Target: tautomerase family protein from Marinobacter, MNTAPQVYVHGLVREGRSTEVKQALMSQMLEEIARIAGITAEDVWIYLQDIPATQMIEFGRFLPTPGKEAEWEKGMTPEKRSRLPKY
Starting design: QKKYKKLRKLLKKLSKHDRMIFNLEMRKNGKVAKAPIVLRGGDEDAAETLSALMEEAIKEMKEALEQ

Here is the predicted structure of the unmutated complex.
Amino acid sequence: MNTAPQVYVHGLVREGRSTEVKQALMSQMLEEIARIAGITAEDVWIYLQDIPATQMIEFGRFLPTPGKEAEWEKGMTPEKRSRLPKY
Amino acid sequence: QKKYKKLRKLLKKLSKHDRMIFNLEMRKNGKVAKAPIVLRGGDEDAAETLSALMEEAIKEMKEALEQ
């Protein structure tokens, strides 16, 4: 029967990204996974799930809603700001 | 090749708070292997980074399934 591997992807992204960006990402992942694993695209499953920023915590704080990132960073103490990733 | 250019431009508009988490699973012959990938917004090489991370993850999963 079929002995080829199957690959599944469960993706989590902060809500608010455009369909265009998400679909471009999924298409790239599909192509790369099929090529690297040596399988057909039919053996790859990809699911992306949006998560509201109010349901995500990073650095001990809920994430900013889209567009509020700079204000979120300014609300941190200088010591905590030095621990933020460069980007 | 053209997809990577478009995807790169789109990903450059993301903030560092647009971290994307991908949990990959490879299944073969009743065995399962898992590998997580994290892709960060704001990285101008994000498309190339994603490709490299998937290559590493798939290699690791294949090795795990051979045990």

Every structure and every change in binding described here was computed, and none was measured.

### Trial 1: Asp18, Ile21, Phe22 and Arg27

Problem: What do Asp18Glu + Ile21Met + Phe22Ile + Arg27Thr do together? In the binder, loop residue Asp18 forms salt bridges with the target's Arg14 and Arg17. On strand 1, Ile21 and Arg27 pair through their backbones with the target's Leu12 and Gln6, Arg27 also rests on Tyr8, and Phe22 fills a greasy pocket of Val9, Gly11, Leu25, Met29 and Leu48.

Solution: The set is computed to be highly unfavorable, so the working design is unchanged. Glu18 keeps both salt bridges, and Met21 and Thr27 keep their pairing. Ile22, however, only grazes its neighbors, probably because it is smaller than phenylalanine and fills less of the pocket. The four effects can't be separated.

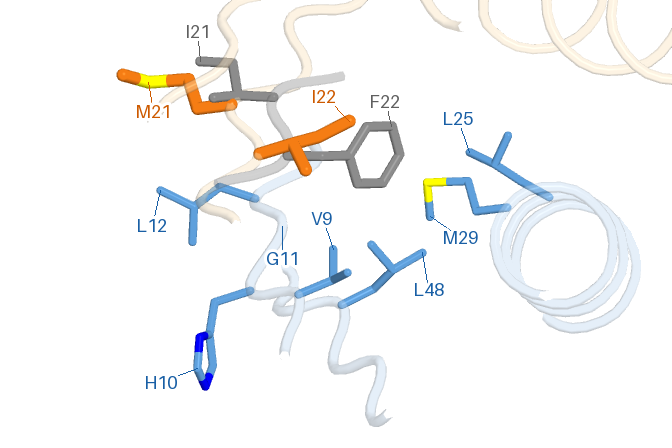
Phe22Ile and Ile21Met beside the target's Val9, Leu12, Leu25, Met29 and Leu48, with old side chains gray, new ones orange and target residues blue. These views use one predicted model apiece and draw its polar contacts as dashes; the text goes by what most predictions agree on, which may be fewer bonds.

### Trial 2: Leu7, Leu24, Arg27 and Glu55

Problem: How does the binder respond to Leu7Ile + Leu24Ile + Arg27Thr + Glu55Arg? Leu7, on helix 1, packs against the target's Ala24, Leu25 and Gln28. Leu24 sits on Val9, Arg27 pairs with Gln6 and covers Tyr8, and Glu55, on helix 2, lies against Ile36.

Solution: This combination is expected to hurt, and none of it is kept. Ile7 retains only a light touch on Gln28 and Glu32, while Ile24 still meets Val9. Thr27 keeps the strand pairing but leaves Tyr8. Arg55 now sits near the target's Arg35, where two positive charges would tend to repel, a possible part of the cost.

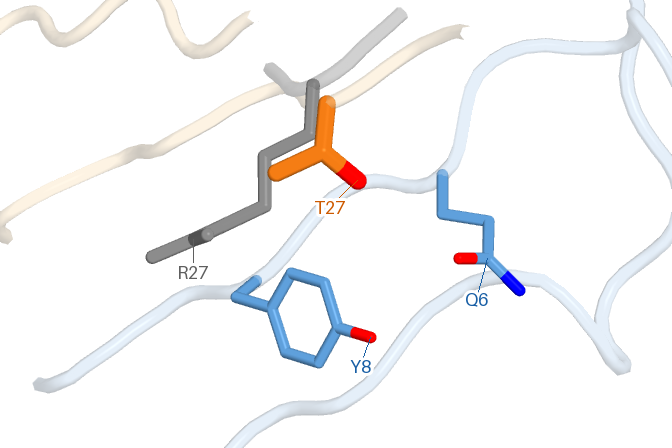
Arg27Thr beside the target's Gln6 and Tyr8.

### Trial 3: His17 and Leu24

Problem: Can two greasier or larger side chains be accommodated with His17Ile + Leu24Phe? His17, in a binder loop, packs on the target's Pro64, Glu69 and Trp72. Leu24, on strand 1, touches Val9.

Solution: The pair is computed to be favorable, and both replacements enter the working design. Ile17 holds the same three contacts, and Phe24 reaches past Val9 to Met29 and Ile33. The larger aromatic ring likely covers more greasy surface, although the trial can't divide the credit between the two positions.

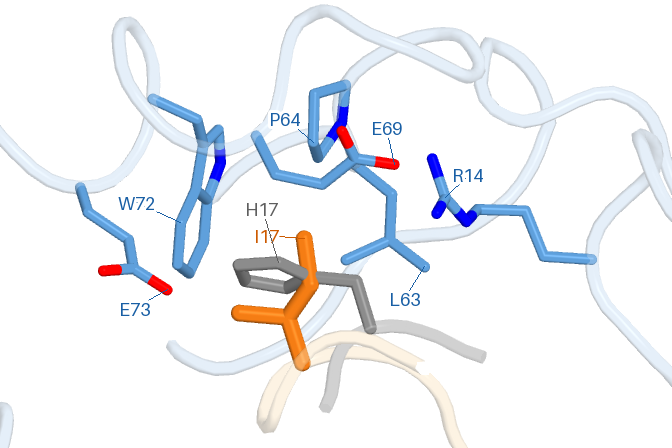
His17Ile beside the target's Pro64, Glu69 and Trp72.

### Trial 4: Ile21, Asp43, Glu55 and Ile58

Problem: What follows from Ile21Tyr + Asp43Arg + Glu55Gln + Ile58Arg? Ile21 pairs with the target's Leu12 and packs on it. Asp43, in a loop, comes only loosely near Lys86. On helix 2, Glu55 forms a salt bridge with Arg35 and touches Ile36, while Ile58 packs on Ile33, Ile36 and Ala37.

Solution: Binding is expected to be hurt badly, and the working design stays put. The model doesn't settle on a trustworthy arrangement, so the new contacts can't be read. One plausible contributor is Arg58, which would bring a charge to a greasy patch.

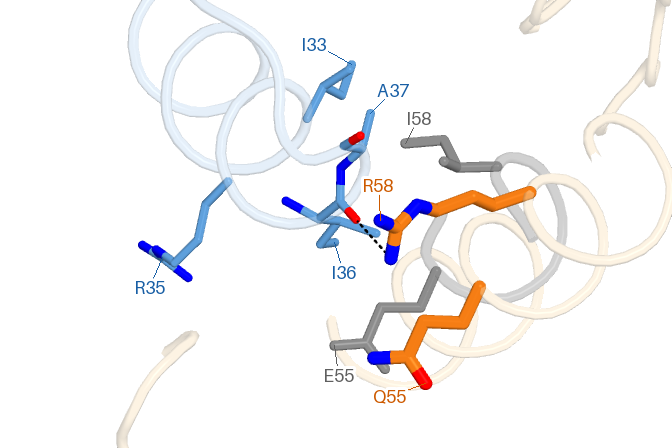
Ile58Arg and Glu55Gln beside the target's Ile33, Arg35, Ile36 and Ala37.

### Trial 5: Lys28

Problem: Does Lys28Arg change anything by itself? Lys28 lies near the end of strand 1, against the target's Pro5.

Solution: It is computed to be neutral, so lysine stays. Arg28 keeps Pro5 and adds hydrogen bonds to Asn2 and to the backbone of Thr3. These extra polar contacts may simply be worth little at this spot.

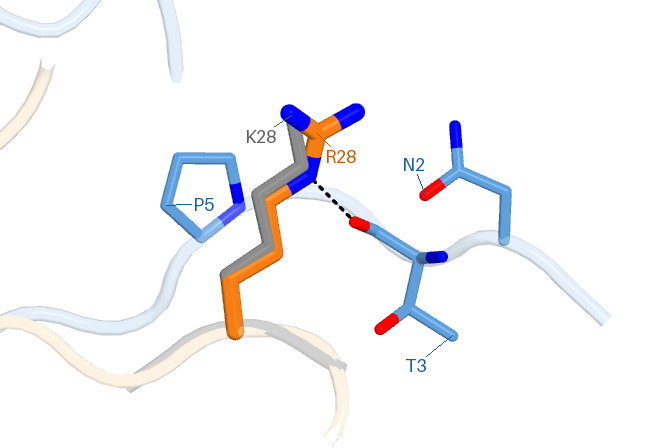
Lys28Arg beside the target's Asn2, Thr3 and Pro5.

### Trial 6: Leu7, Arg27, Asn29 and Leu39

Problem: What is the joint effect of Leu7Glu + Arg27Gly + Asn29Ser + Leu39Phe? Leu7 packs on the target's Gln28, and Arg27 pairs with Gln6 and covers Tyr8. Asn29, in a loop, brushes Met1, Asn2 and Thr3, and Leu39, on strand 2, brushes Tyr87.

Solution: Together they are computed to be unfavorable, and the working design is retained. Glu7 touches Ala24 and Gln28, and Gly27 keeps only its backbone pairing. Ser29 and Phe39 hold no lasting contact. The loss of Arg27's side chain, which had covered Tyr8, may matter, but the set hides each residue's share.

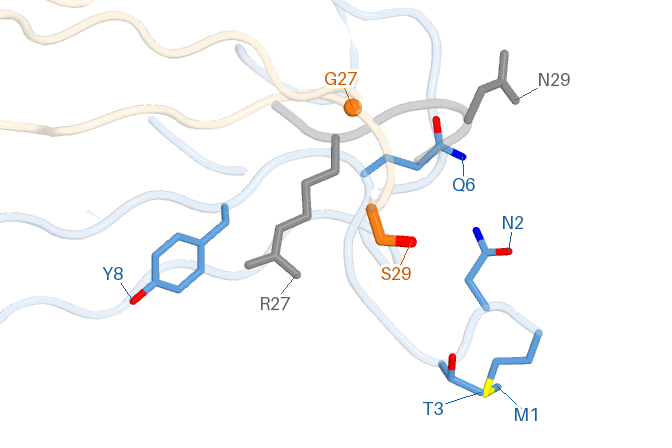
Arg27Gly and Asn29Ser beside the target's Met1, Asn2, Thr3, Gln6 and Tyr8.

### Trial 7: Asn23

Problem: Is the side chain at position 23 needed, or will Asn23Gly do? Asn23 sits mid-strand and pairs with the target's His10 through its backbone.

Solution: The replacement is expected to hurt, so asparagine remains. Gly23 still pairs with His10 and even gains a further backbone hydrogen bond, so the contacts don't explain the loss. Glycine's flexibility, which tends to loosen a strand, is a possible reason.

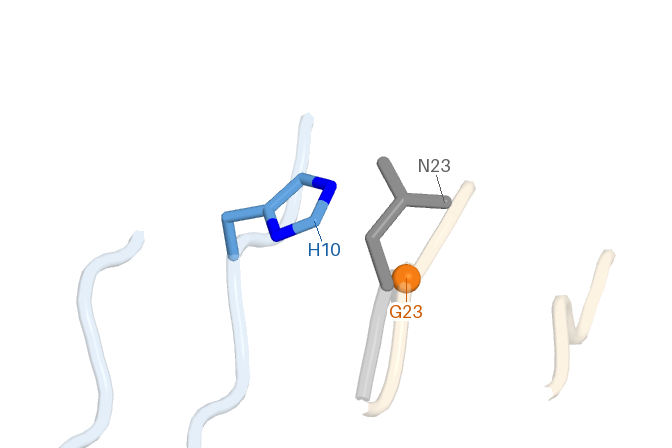
Asn23Gly beside the target's His10.

### Trial 8: Arg19, Met20, Arg40 and Thr49

Problem: How do Arg19Tyr + Met20Ile + Arg40Trp + Thr49Trp fare as a group? Arg19, on strand 1, forms a salt bridge with the target's Glu58, and Met20 packs on Val13. Arg40, on strand 2, hydrogen-bonds to the backbone of Leu84 and Pro85, while Thr49, on helix 2, rests on Tyr87.

Solution: The group is computed to make almost no difference, and nothing is carried forward. Tyr19 touches Glu58, Phe59 and Leu84, Ile20 keeps Val13, and Trp49 keeps Tyr87. Trp40 moves to Arg81, giving up its hydrogen bonds. New aromatic contacts may be offsetting lost polar ones.

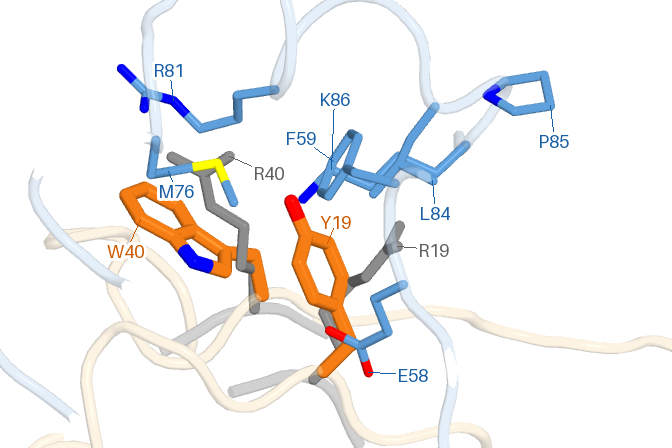
Arg19Tyr and Arg40Trp beside the target's Glu58, Phe59, Arg81, Leu84 and Pro85.

### Trial 9: Lys3, Ile17, Phe24 and Ser51

Problem: What happens with Lys3Asp + Ile17Val + Phe24Ile + Ser51Asp? Lys3 and Ser51 both graze the target's Glu32, and Ser51 also nears Arg35 and Ile36. Ile17 packs on Pro64, Glu69 and Trp72, and Phe24 on Val9, Met29 and Ile33.

Solution: The set is computed to be unfavorable, so the working design carries on as before. Val17 keeps all three contacts, but Ile24 keeps only Val9, perhaps because it is smaller than phenylalanine. Asp3 loses its contact. Asp51 gains a salt bridge with Arg35 but sits near the like-charged Glu32.

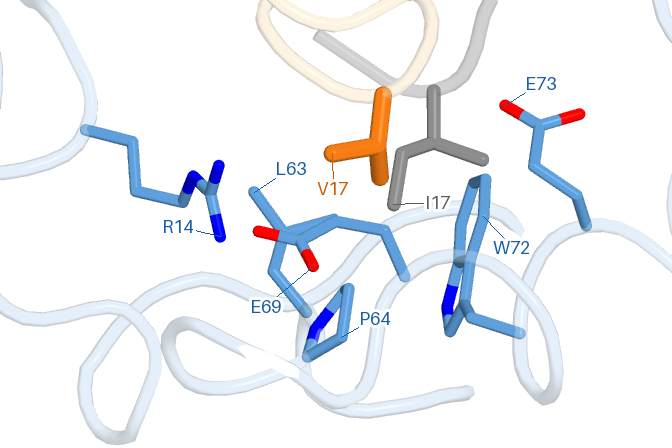
Ile17Val beside the target's Pro64, Glu69 and Trp72.

### Trial 10: Arg27

Problem: With nothing else altered, what does Arg27His do? Arg27 pairs with the target's Gln6 through its backbone and lays its side chain on Tyr8.

Solution: No real change is expected, and arginine stays. His27 keeps the pairing but leaves Tyr8, which the binder's Glu25 now touches. Met26 and Lys28 lose contact with Pro5. Since the backbone pairing survives, the side chain here may count for little.

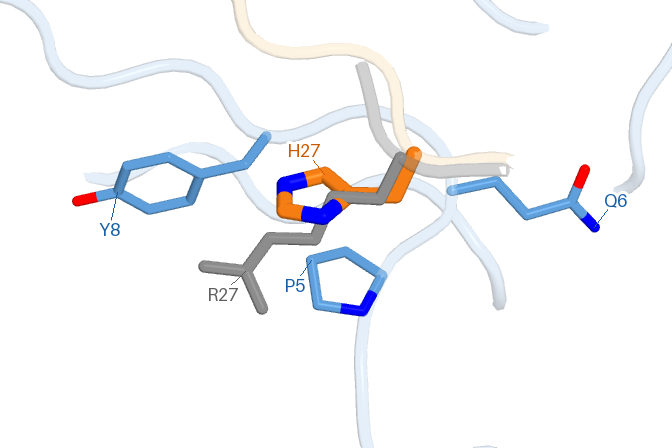
Arg27His beside the target's Pro5, Gln6 and Tyr8.

### Trial 11: Ile17, Asn23, Arg27 and Leu39

Problem: What is the combined result of Ile17Lys + Asn23Val + Arg27Met + Leu39Thr? Ile17 packs on the target's Pro64, Glu69 and Trp72. Asn23 and Arg27 pair with His10 and Gln6, Arg27 also covers Tyr8, and Leu39 grazes Tyr87.

Solution: This set is expected to hurt severely, and all four are dropped. Lys17 holds only Glu69, Val23 and Met27 keep their pairing, and Thr39 packs on Tyr87. A charged lysine probably suits Pro64 and Trp72 less well than isoleucine, though the other replacements may share the blame.

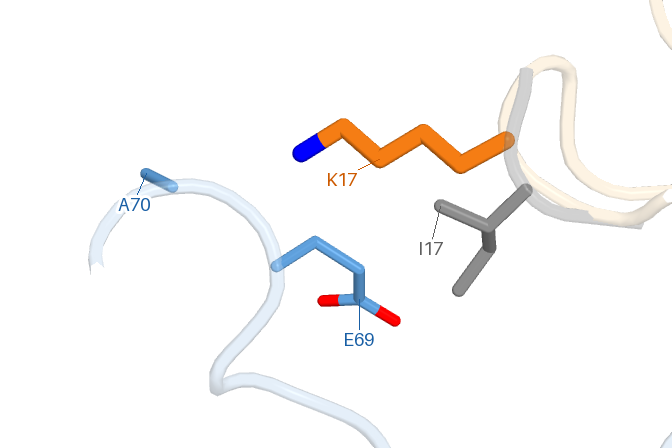
Ile17Lys beside the target's Glu69 and Ala70, with the old binder laid onto the new pose.

### Trial 12: Glu25

Problem: Would a greasier side chain matter in Glu25Met? Glu25 sits on strand 1 and pairs with the target's Tyr8 through its backbone alone.

Solution: The replacement is computed to be neutral, so glutamate remains. Met25 keeps the pairing and packs on Tyr8, but the binder's Arg27 gives up its own contact with that ring. One contact may just be replacing the other.

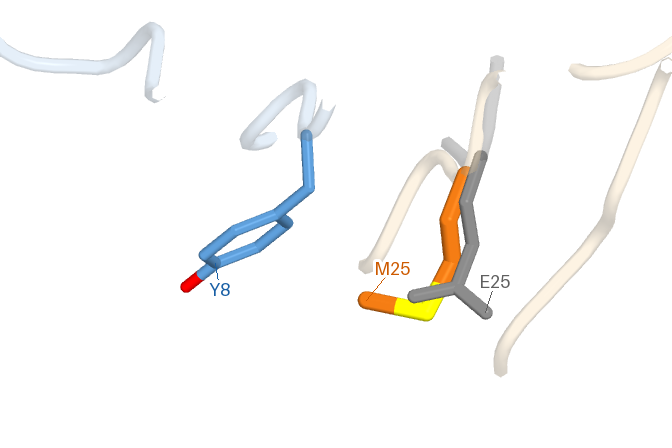
Glu25Met beside the target's Tyr8.

### Trial 13: Leu7

Problem: How does position 7 take a positive charge in Leu7Lys? Leu7 faces the target from helix 1 and packs on Gln28.

Solution: Alone, this replacement is expected to hurt, and leucine stays. Lys7 merely skims Gln28, and Glu55 elsewhere in the binder loses its salt bridge with Arg35. A charged side chain is likely a poorer fit than a greasy one here.

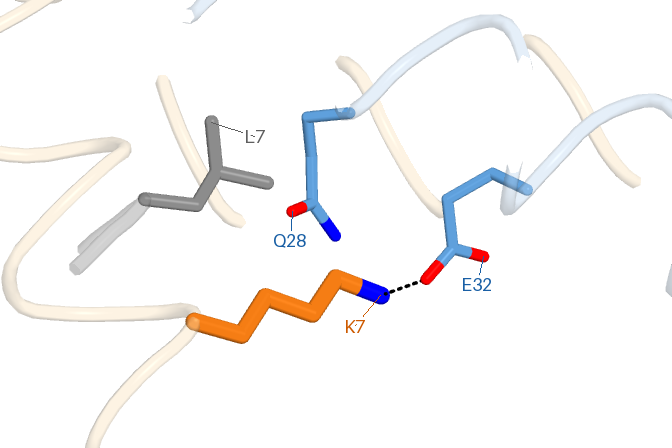
Leu7Lys beside the target's Gln28 and Glu32, with the old binder laid onto the new pose.

### Trial 14: Leu39

Problem: Can a much bigger side chain find a use in Leu39Trp? Leu39, on strand 2, makes only slight contact with the target's Tyr87.

Solution: It is computed to be about neutral, and the working design doesn't change. Trp39 packs on Leu25 instead, but the binder's Phe24 loses Met29. The large aromatic ring may gain in one place what is lost in another.

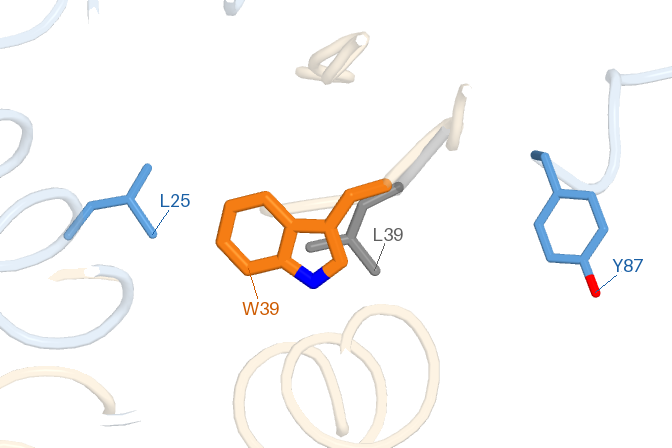
Leu39Trp beside the target's Leu25 and Tyr87.

### Trial 15: Asp18, Glu25, Arg27 and Lys28

Problem: What becomes of the complex with Asp18Trp + Glu25Leu + Arg27Ser + Lys28Asn? Asp18 bridges to the target's Arg14 and Arg17. Glu25 and Arg27 pair with Tyr8 and Gln6, Arg27 also covers Tyr8, and Lys28 packs on Pro5.

Solution: The group is computed to be strongly unfavorable and is set aside. The model gives no reliable placement, so no new contacts can be described. Tryptophan can't replace the negative charge that faced two arginines, which may be part of the problem.

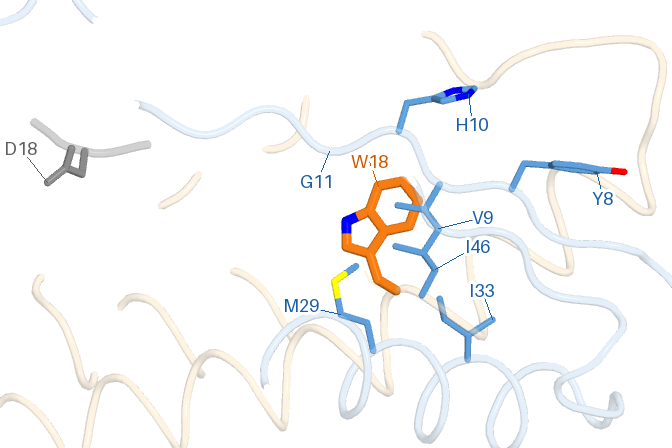
Asp18Trp beside the target's Tyr8, His10, Met29 and Ile33, with the variant laid onto the earlier design's pose.

### Trial 16: Leu14

Problem: What does an aromatic ring do in Leu14Phe? Leu14 sits in the loop after helix 1 and packs on the target's Arg17.

Solution: The replacement is expected to help, and Phe14 joins the working design. It keeps Arg17 and adds Val13 and Leu25. Because it was tested alone, the gain belongs to it, and the larger greasy surface is the likely reason.

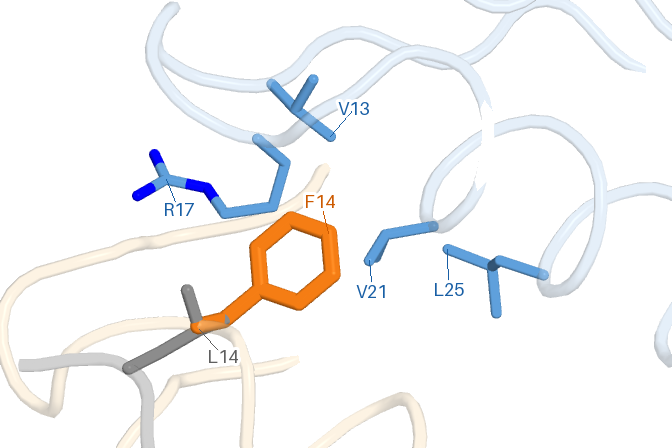
Leu14Phe beside the target's Val13, Arg17, Val21 and Leu25.

### Trial 17: Arg19, Arg27, Lys28 and Asn29

Problem: What do Arg19Thr + Arg27Glu + Lys28Arg + Asn29Asp do at the two ends of strand 1? Arg19 grazes the target's Leu12, Glu58 and Pro85. Arg27 pairs with Gln6 and covers Tyr8, Lys28 packs on Pro5, and Asn29 hydrogen-bonds to Asn2 and Thr3.

Solution: The four are computed to be favorable together, and all enter the working design. Thr19 hydrogen-bonds to Glu58 and packs on Pro85. Glu27 keeps only its pairing, Arg28 touches Thr3 and Pro5, and Asp29 keeps Thr3. The small, polar threonine may suit its site, but no single replacement can claim the gain.

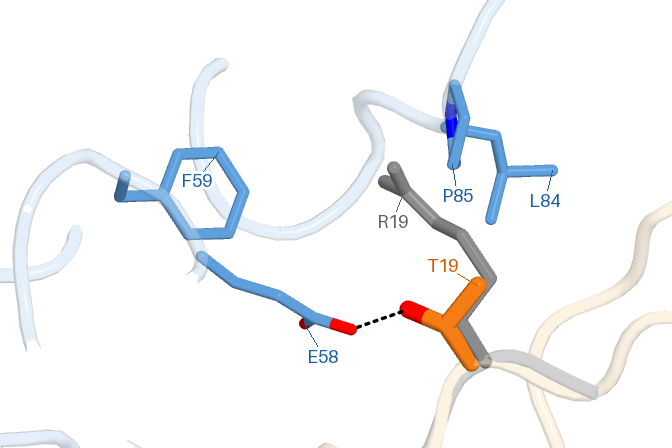
Arg19Thr beside the target's Glu58, Phe59, Leu84 and Pro85.

### Trial 18: Lys13, Asp18, Glu25 and Glu27

Problem: Where does Lys13Val + Asp18Tyr + Glu25Val + Glu27His lead? Lys13, on helix 1, packs on the target's Val21. Asp18 bridges to Arg14 and Arg17, and Glu25 and Glu27 pair with Tyr8 and Gln6.

Solution: The set is expected to hurt greatly, and the working design stands. Val13 keeps Val21, and both strand pairings persist, with Val25 also packing on Tyr8. Tyr18 reaches Ala53, Leu63 and Pro64 but loses both salt bridges. Giving up that negative charge is a plausible cost, not a proven one.

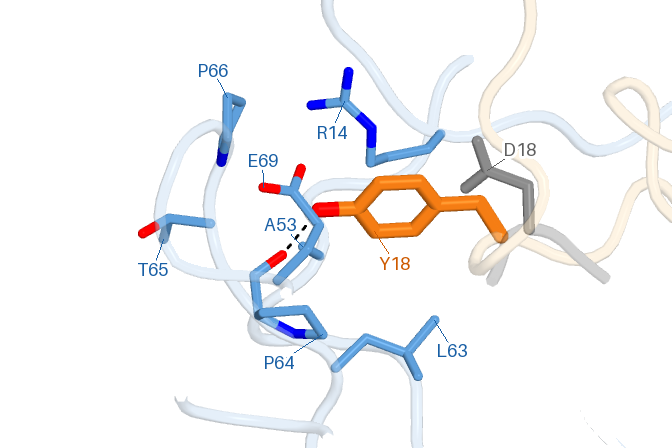
Asp18Tyr beside the target's Arg14, Ala53, Leu63, Pro64 and Glu69.

### What this target wants from a binder

The overall best is the working design from trial 17, predicted to bind far better than the start.

Final design: QKKYKKLRKLLKKFSKIDTMIFNFEMERDGKVAKAPIVLRGGDEDAAETLSALMEEAIKEMKEALEQ

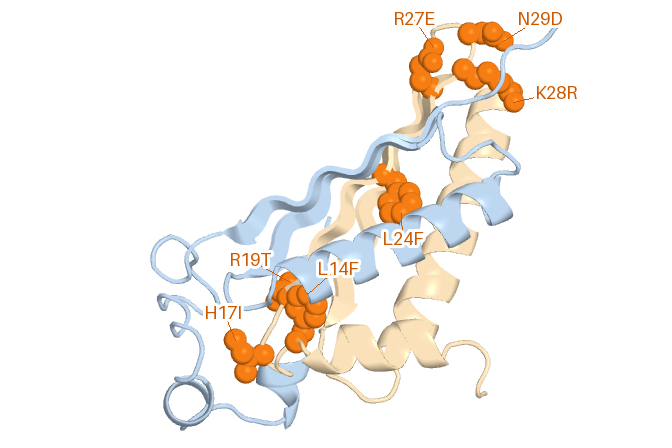
The whole final complex, with the target pale blue, the binder pale orange and the side chains that differ from the start shown as orange spheres.

The predictions favor a strand whose backbone pairs with the target's edge strand, from Gln6 to Leu12, with greasy side chains filling the surface around it. Phenylalanine at 14 has the clearest support, since it was tested alone. Phenylalanine at 22 and 24 and isoleucine at 17 look suitable too, but that evidence comes from combined replacements. Leucine at 7 is better supported: lysine hurts there by itself, and isoleucine and glutamate appear only in losing sets.

Charge seems to matter at the edges. Asp18 faces Arg14 and Arg17, and every set that replaces it is predicted to do much worse, even the one with glutamate, which keeps the charge. Glu55 faces Arg35, so a positive charge there is best avoided, as is one at 58, against Ile33, Ile36 and Ala37. Both cautions rest on combined trials.

Positions 25, 27, 28 and 39 each tolerate at least one lone replacement with little predicted change. Position 23 does not welcome glycine, even though its backbone pairing survives, so keeping a contact is no guarantee of keeping predicted affinity.